How does a small helical protein grip a surface where greasy side chains lie among charged and polar ones? It has to cover the former without stranding the latter away from water or a partner. That is the problem posed by this site on a ParB/Spo0J HTH domain-containing protein from Flavobacteriales.

Target sequence: MLKLDPIIQTGMRDAFISMGHGRAIINVLSSNEQLYIYEKVISENLSVRETEALVRSLKPEVKKDTFEKKIVLPNYLKIAKKELSEYLSSCVSINSSAANKGKVTIPFKNKKDFYRILNLLKSEK

Starting minibinder, 66 residues: SLRREFERIERRMRRFFHMQFVRLIRKLLEEGLMTEREAERILRFFERLFRRFRRAFRREFRRLIS

Here is the predicted structure of the unmutated complex.
């Protein structure tokens, strides 16, 4: 069952947006993304069709539980991802959840691989 | 007419302030400093306050131009 954020329901009740806008926004699963779209609709005076287009632009490429739409991976992290993957011989991934905060994930295949990676990380150069 | 122009300004102000409050609320919700329930209460409170202000202001404006 689809649920529309209560703030947006209030906006419809108070006529800041139409029912058509509400129908377009309710298809977005994440409440955070719903509010992002709502703010855009109000600030840019988007029509129902423009709102539907905005929703479509988010859905096909964003299937994540977290609000990552506004987070652009900085170049230093893209470069670091490549360099770490090459150094560790592992498919390293980097996720940034907030400004200057994030996670580096280093997969390992077995115990030997783990100790290989561990020894590389403990090496002082 | 002057009345129609004033009413258009009122609607634009209402929409602008609503947008500013929504932007602030989004930040507070993301940081965990406000709950969704609190956000809804605050928005409803300001809408009620605006309606009281609008009603009083229109009454005084009508007296001025009458």
């Amino acid at each position: 069952m689809l649920k529309l954020d209560p703030i947006i329901q209030t906006g419809m009740r108070d006529a800041f947006i139409s029912m058509g806008h509400g129908r377009a926004i309710i298809n977005v699963l994440s409440s955070n993304e719903q509010l992002y779209i709502y703010e855009k609709v109000i600030s840019e005076n988007l029509s129902v069709r423009e709102t539907e287009a905005l929703v479509r632009s988010l859905k096909p490429e964003v299937k994540k539980d977290t609000f990552e739409k506004k987070i652009v991976l900085p170049n230093y992290l893209k470069i670091a991802k490549k360099e770490l993957s090459e150094y560790l011989s592992s498919c390293v991934s980097i996720n940034s959840s907030a400004a200057n905060k994030g996670k580096v994930t280093i997969p390992f295949k077995n115990k030997k691989d783990f100790y290989r990676i561990l020894n590389l990380l403990k090496s002082e150069k | 007419s002057l009345r129609r122009e004033f009413e258009r300004i009122e609607r634009r102000m209402r929409r602008f302030f609503h947008m500013q409050f929504v932007r602030l609320i989004r930040k507070l919700l993301e940081e965990g400093l406000m709950t969704e329930r609190e956000a809804e209460r605050i928005l409803r409170f300001f809408e009620r306050l605006f309606r009281r202000f609008r009603r009083a202001f229109r009454r005084e404006f009508r007296r001025l131009i009458s």

Every structure and binding outcome here is a computed prediction, and none comes from an experiment. At the start, the binder's first helix lies against target Phe16, Tyr38, Glu39 and Ile42, and its second against target Ile7 and Asp14. Each step applies a few swaps to the binder that is the running best.

What happens with R26L and E47H? The pair is predicted to impair binding, so the starting design stays. Binder Arg26 rests on target Leu35 and Tyr36, while binder Glu47 sits near the like charge of target Asp14. Leucine may lack arginine's reach, but the variant cannot be placed reliably enough to check.

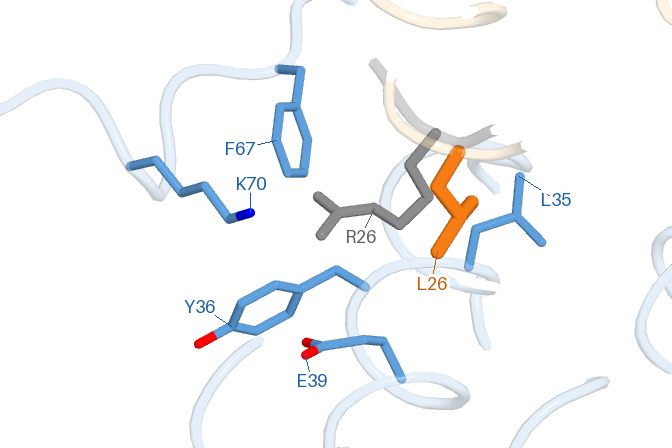
R26L overlaid on the earlier pose near target Leu35, Tyr36 and Glu39, with the old side chain gray, the new orange and target residues blue. Only one of the repeated predictions is pictured each time, with dashes for its possible hydrogen bonds; some don't hold up in repeat predictions, and the text doesn't count them.

How do R15K and H18F fare? They are predicted to impair binding severely and are dropped. Binder Arg15 hydrogen-bonds to target Asn45 and the Phe16 backbone, and binder His18 to target Tyr38. Lysine bridges partners less readily and phenylalanine has no polar group, which may explain why no dependable pose emerges.

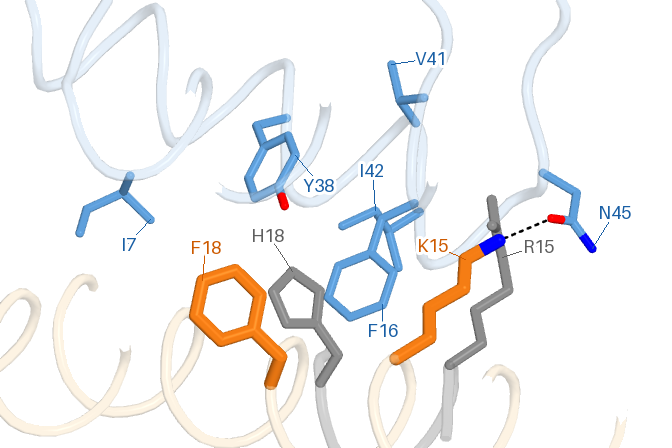
R15K and H18F beside target Phe16, Tyr38, Ile42 and Asn45.

What about R14L, R26E and E47Y? A large impairment is predicted, leaving the start in place. Leucine cannot repeat binder Arg14's hydrogen bond to the target Asp14 backbone, and binder Glu26 would bring negative charge near target Glu39. With the variant's placement uncertain, neither effect can be separated from the bulk of binder Tyr47.

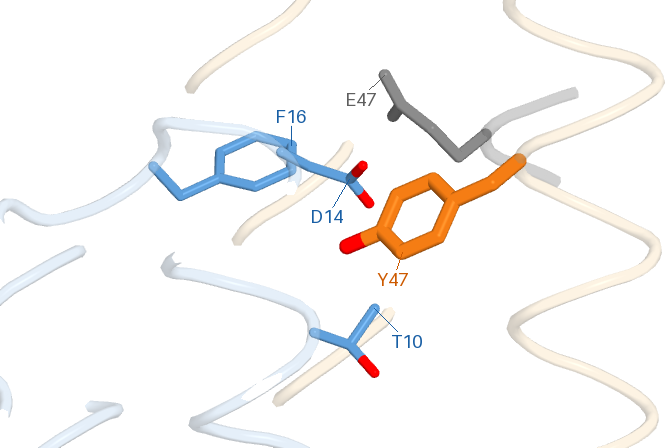
E47Y overlaid on the earlier pose near target Thr10, Asp14 and Phe16.

What do H18M and M34I do? Together they are predicted to impair binding, and neither is kept. Binder Met34 occupies a loop without lasting target contact. Suspicion therefore falls on losing binder His18's ring and its hydrogen bond to target Tyr38, though there is no trustworthy pose to confirm this.

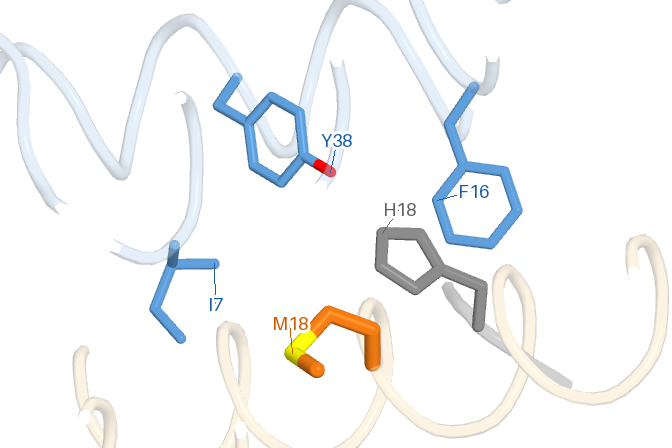
H18M among target Ile7, Phe16 and Tyr38.

Where do I25A and E30M lead? This step is predicted to improve binding and becomes the running best. In the first helix, position 25 only grazes target Ile7 with either side chain. Binder Met30 reaches target Asn32, where glutamate had no stable contact, and binder Arg26 gains hydrogen bonds to that same asparagine. Better engagement there plausibly helps, but neither swap is tested alone.

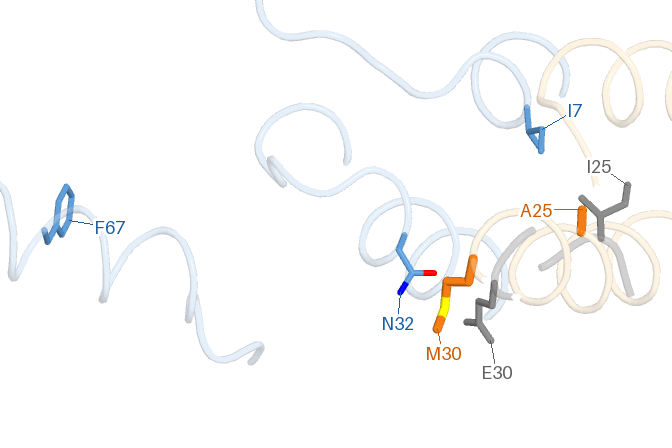
E30M and I25A with target Ile7, Asn32 and Phe67.

What follows from H18A and L43N? Predicted binding is sharply impaired, no clear pose forms, and the variant is discarded. Alanine removes the ring lying against target Phe16 and Tyr38, while asparagine replaces a second-helix leucine touching target Ile7 and Thr10. Giving up packing on both helices may be too much for this design.

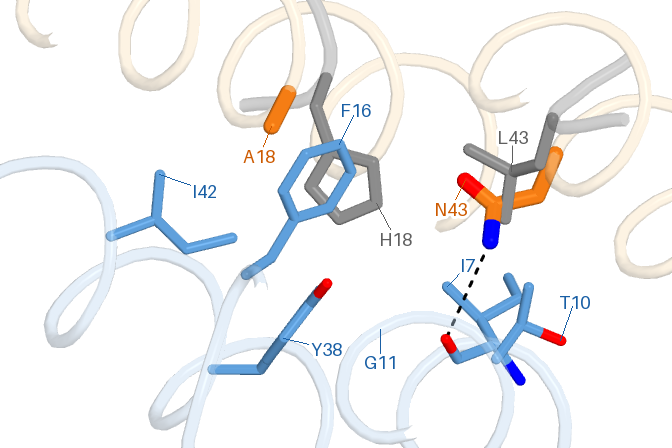
H18A and L43N near target Ile7, Thr10, Phe16 and Tyr38.

And I9F, R11F and L43N together? These are predicted to improve binding, and all three carry forward. Binder Phe11 covers target Ala15 and Phe16, a nonpolar loop patch that arginine did not engage. Binder Asn43 still touches target Ile7 and adds a hydrogen bond to Thr10, while position 9 stays off the interface.

Elsewhere, binder His18 and Phe21 settle against target Ile7, although binder Arg14 and Arg26 lose hydrogen bonds. L43N also belonged to the previous step, so a combination's failure need not condemn each member.

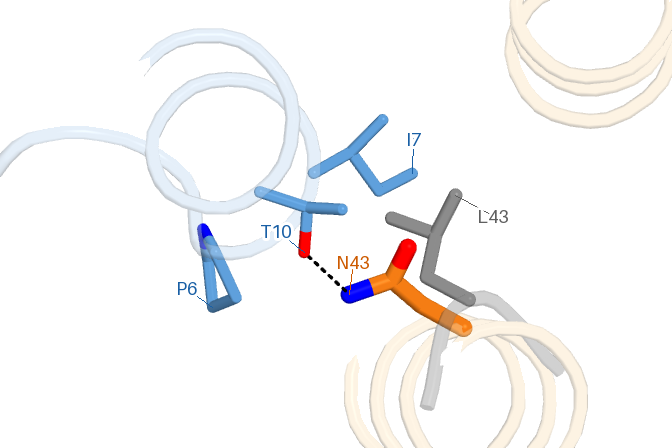
L43N near target Pro6, Ile7 and Thr10, with the old binder overlaid on the new pose.

How does the design respond to R23N and E47K? The swaps are predicted to impair binding greatly and are set aside. In the running best, binder Arg23 forms a salt bridge with target Glu39, and binder Glu47 with target Arg13. Removing one charge and reversing the other probably breaks both, although the new arrangement is unresolved.

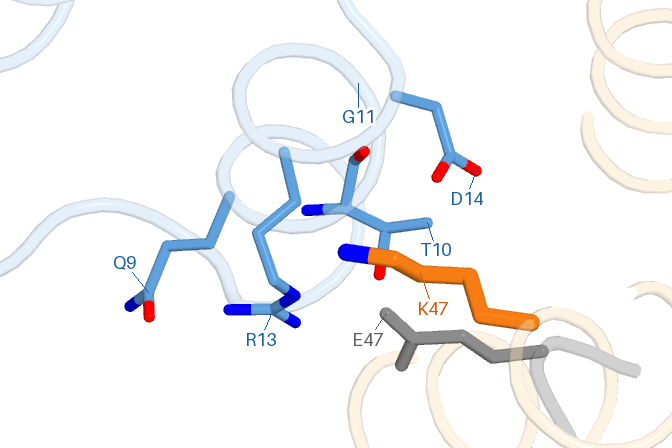
E47K overlaid on the earlier pose near target Thr10, Arg13 and Asp14.

What comes of R14Y, R23Y and R26L? Binding is predicted to be heavily impaired, so the arginines stay. These first-helix residues touch target Phe16, Glu39 and the Leu35/Tyr36 pair, respectively. No convincing complex is found, perhaps because neutral replacements sacrifice the salt bridge and attraction to the site's acidic residues.

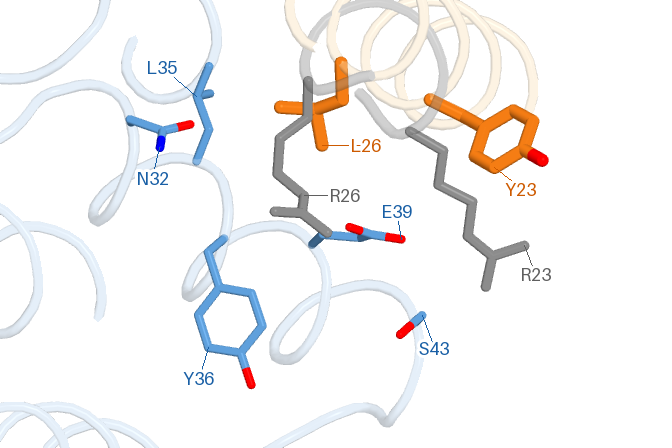
R23Y and R26L overlaid on the earlier pose near target Leu35, Tyr36 and Glu39.

What is the effect of F11I and R15D? They are predicted to impair binding markedly, and the running best holds. Isoleucine gives up the aromatic face against target Ala15 and Phe16. Aspartate is probably too short to reach target Asn45 and cannot donate arginine's hydrogen bond to the target Ile42 backbone. Without a reliable pose, these explanations remain inferences.

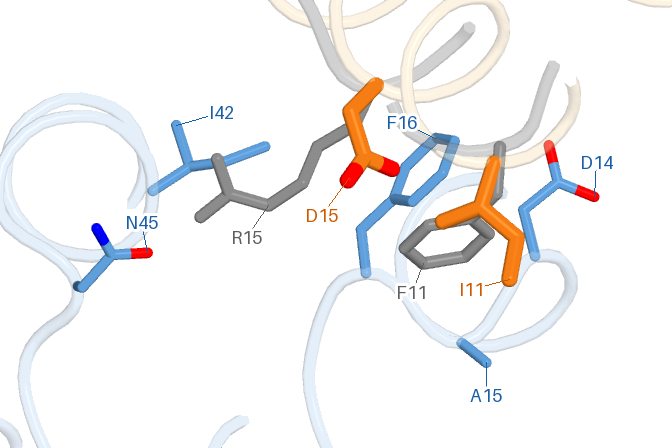
R15D and F11I overlaid on the earlier pose near target Ala15, Phe16, Ile42 and Asn45.

How about F21I, E36F and E47D? This set is predicted to impair binding substantially and is rejected. Binder Ile21 loses phenylalanine's contact with target Ile7. Binder Asp47 keeps the salt bridge to target Arg13 but no longer rests on Thr10. Binder Phe36's closer contact with target Ser31 apparently cannot repay that lost packing.

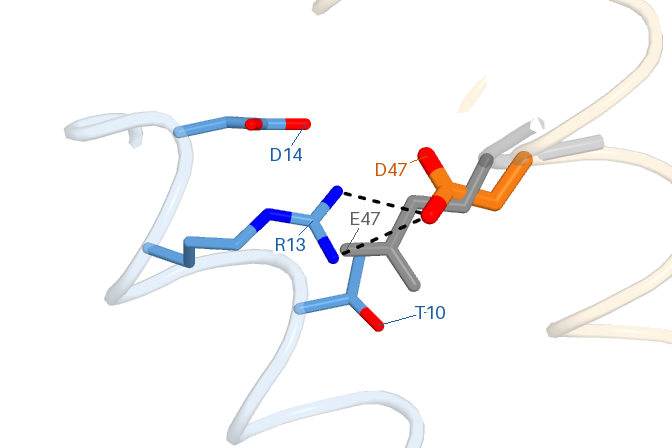
E47D beside target Thr10, Arg13 and Asp14.

What do F21Y, V22F and M30H bring? They are predicted to impair binding strongly, and none is retained. Binder Phe22 adds contacts with target Ile7 and Leu35, and binder His30 also meets Leu35, but binder Tyr21 only brushes the target. The binder shifts, and its Phe11 leaves target Ala15 and Phe16. Extra bulk may gain local contacts while spoiling the overall fit.

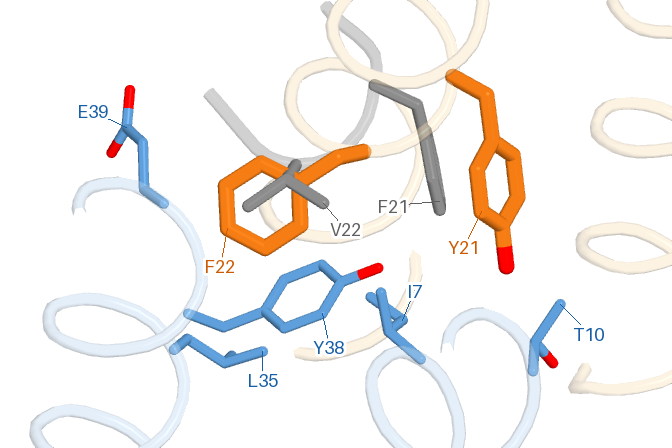
V22F and F21Y with target Ile7, Thr10, Leu35, Tyr38 and Glu39.

What if R15K accompanies N43H? The prediction is a steep impairment of binding, so both are dropped. Binder Lys15 still lies against target Phe16 and Ile42, and binder His43 against target Ile7 and Thr10. Yet the hydrogen bonds to target Asn45, Thr10 and the Ile42 backbone disappear, suggesting that polar geometry matters beyond simple contact.

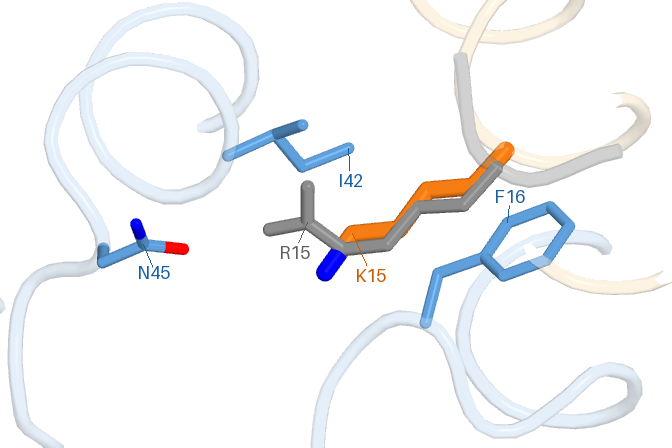
R15K beside target Phe16, Ile42 and Asn45.

How do H18A and K27R turn out? They are predicted to impair binding, leaving the running best unchanged. Binder His18 touches target Ile7, Thr10, Phe16 and Tyr38, hydrogen-bonding to the last, whereas alanine retains only Phe16. Position 27 makes no lasting contact either way, so the missing ring is the likelier cause.

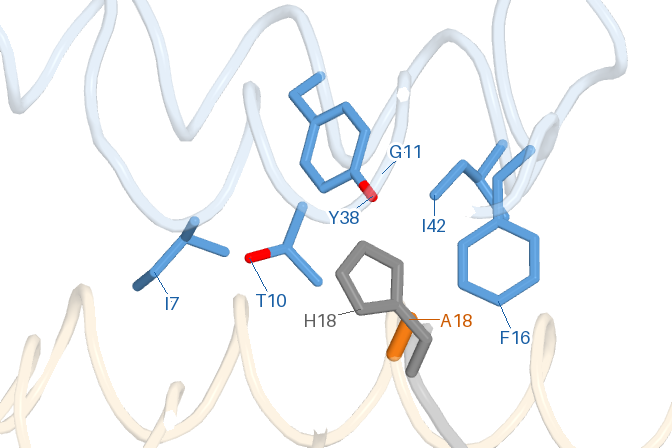
H18A among target Ile7, Thr10, Phe16 and Tyr38.

What results from E40W and N43F? These second-helix swaps are predicted to impair binding severely and go no further. Binder Trp40 touches target Ile7 as well as Pro6, but binder Phe43 cannot hydrogen-bond to target Thr10. Binder His18, Phe21 and Glu47 all lose packing nearby, as though the large rings crowd them out.

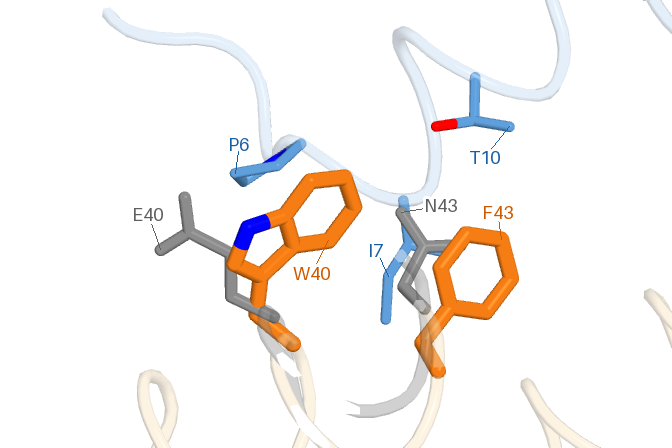
N43F and E40W with target Pro6, Ile7 and Thr10.

Where do R26T, E40P and E47L leave things? Predicted binding is greatly impaired, and the running best stands. Binder Thr26 scarcely reaches target Leu35 and Tyr36, and binder Leu47 forfeits the salt bridge to target Arg13. Binder Pro40 loses contact with target Pro6 and may distort the second helix, whose Asn43 loses its hydrogen bond.

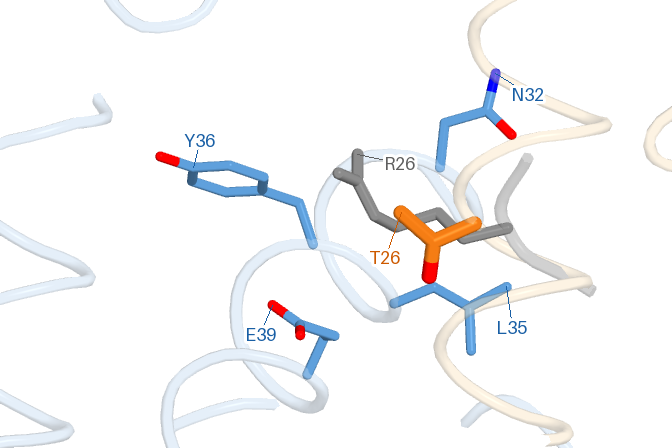
R26T near target Asn32, Leu35, Tyr36 and Glu39.

What changes with M19L and T35N? The pair is predicted to improve binding and is carried forward. Binder Leu19 meets target Ile42 and Ser43 just as methionine did, and loop position 35 remains without stable contact. Binder Glu47 gains a hydrogen bond to target Thr10, but the swapped residues' own contacts do not explain the gain.

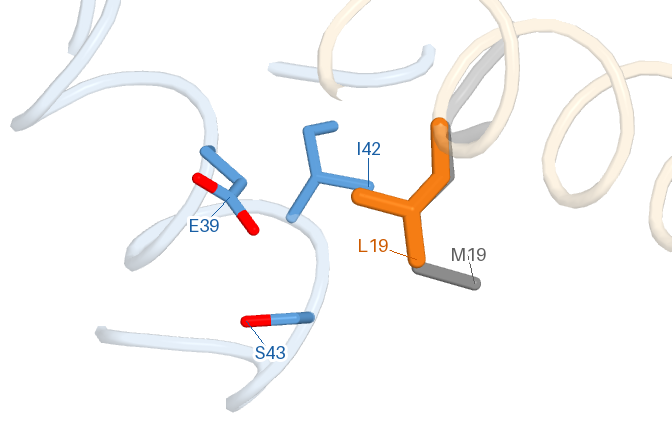
M19L beside target Glu39, Ile42 and Ser43.

The best design overall carries I9F, R11F, M19L, I25A, E30M, T35N and L43N. It is predicted to bind far better than the start, with a confidently modelled interface.

Final sequence: SLRREFERFEFRMRRFFHLQFVRLARKLLMEGLMNEREAERINRFFERLFRRFRRAFRREFRRLIS

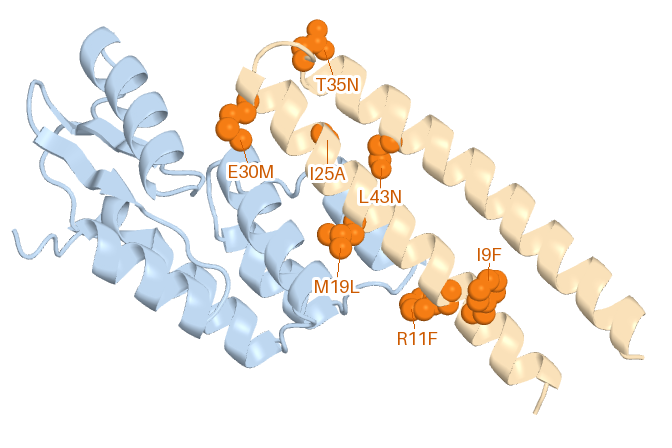
The final complex, with the target pale blue, the binder pale orange and side chains that differ from the start as orange spheres.

So what does this target want? On the binder's first helix, the predictions favor Phe11 over target Ala15 and Phe16, Phe21 against target Ile7, Leu19 on target Ile42, and a compact Val22 by target Tyr38. Polar groups complete the fit: binder Arg15 bonds to target Asn45 and the Ile42 backbone, binder His18 to target Tyr38, and binder Asn43 to target Thr10. Matching charges flank them, with binder Arg23 and Arg26 at target Glu39, binder Glu47 at target Arg13, and binder Arg51 at target Asp14.

The predictions disfavor shortening, neutralizing or reversing the binder's charged side chains at 15, 23, 26 and 47, replacing its His18, or adding large rings at 22, 40 and 43. Because every step combines swaps, each single-position preference remains an inference.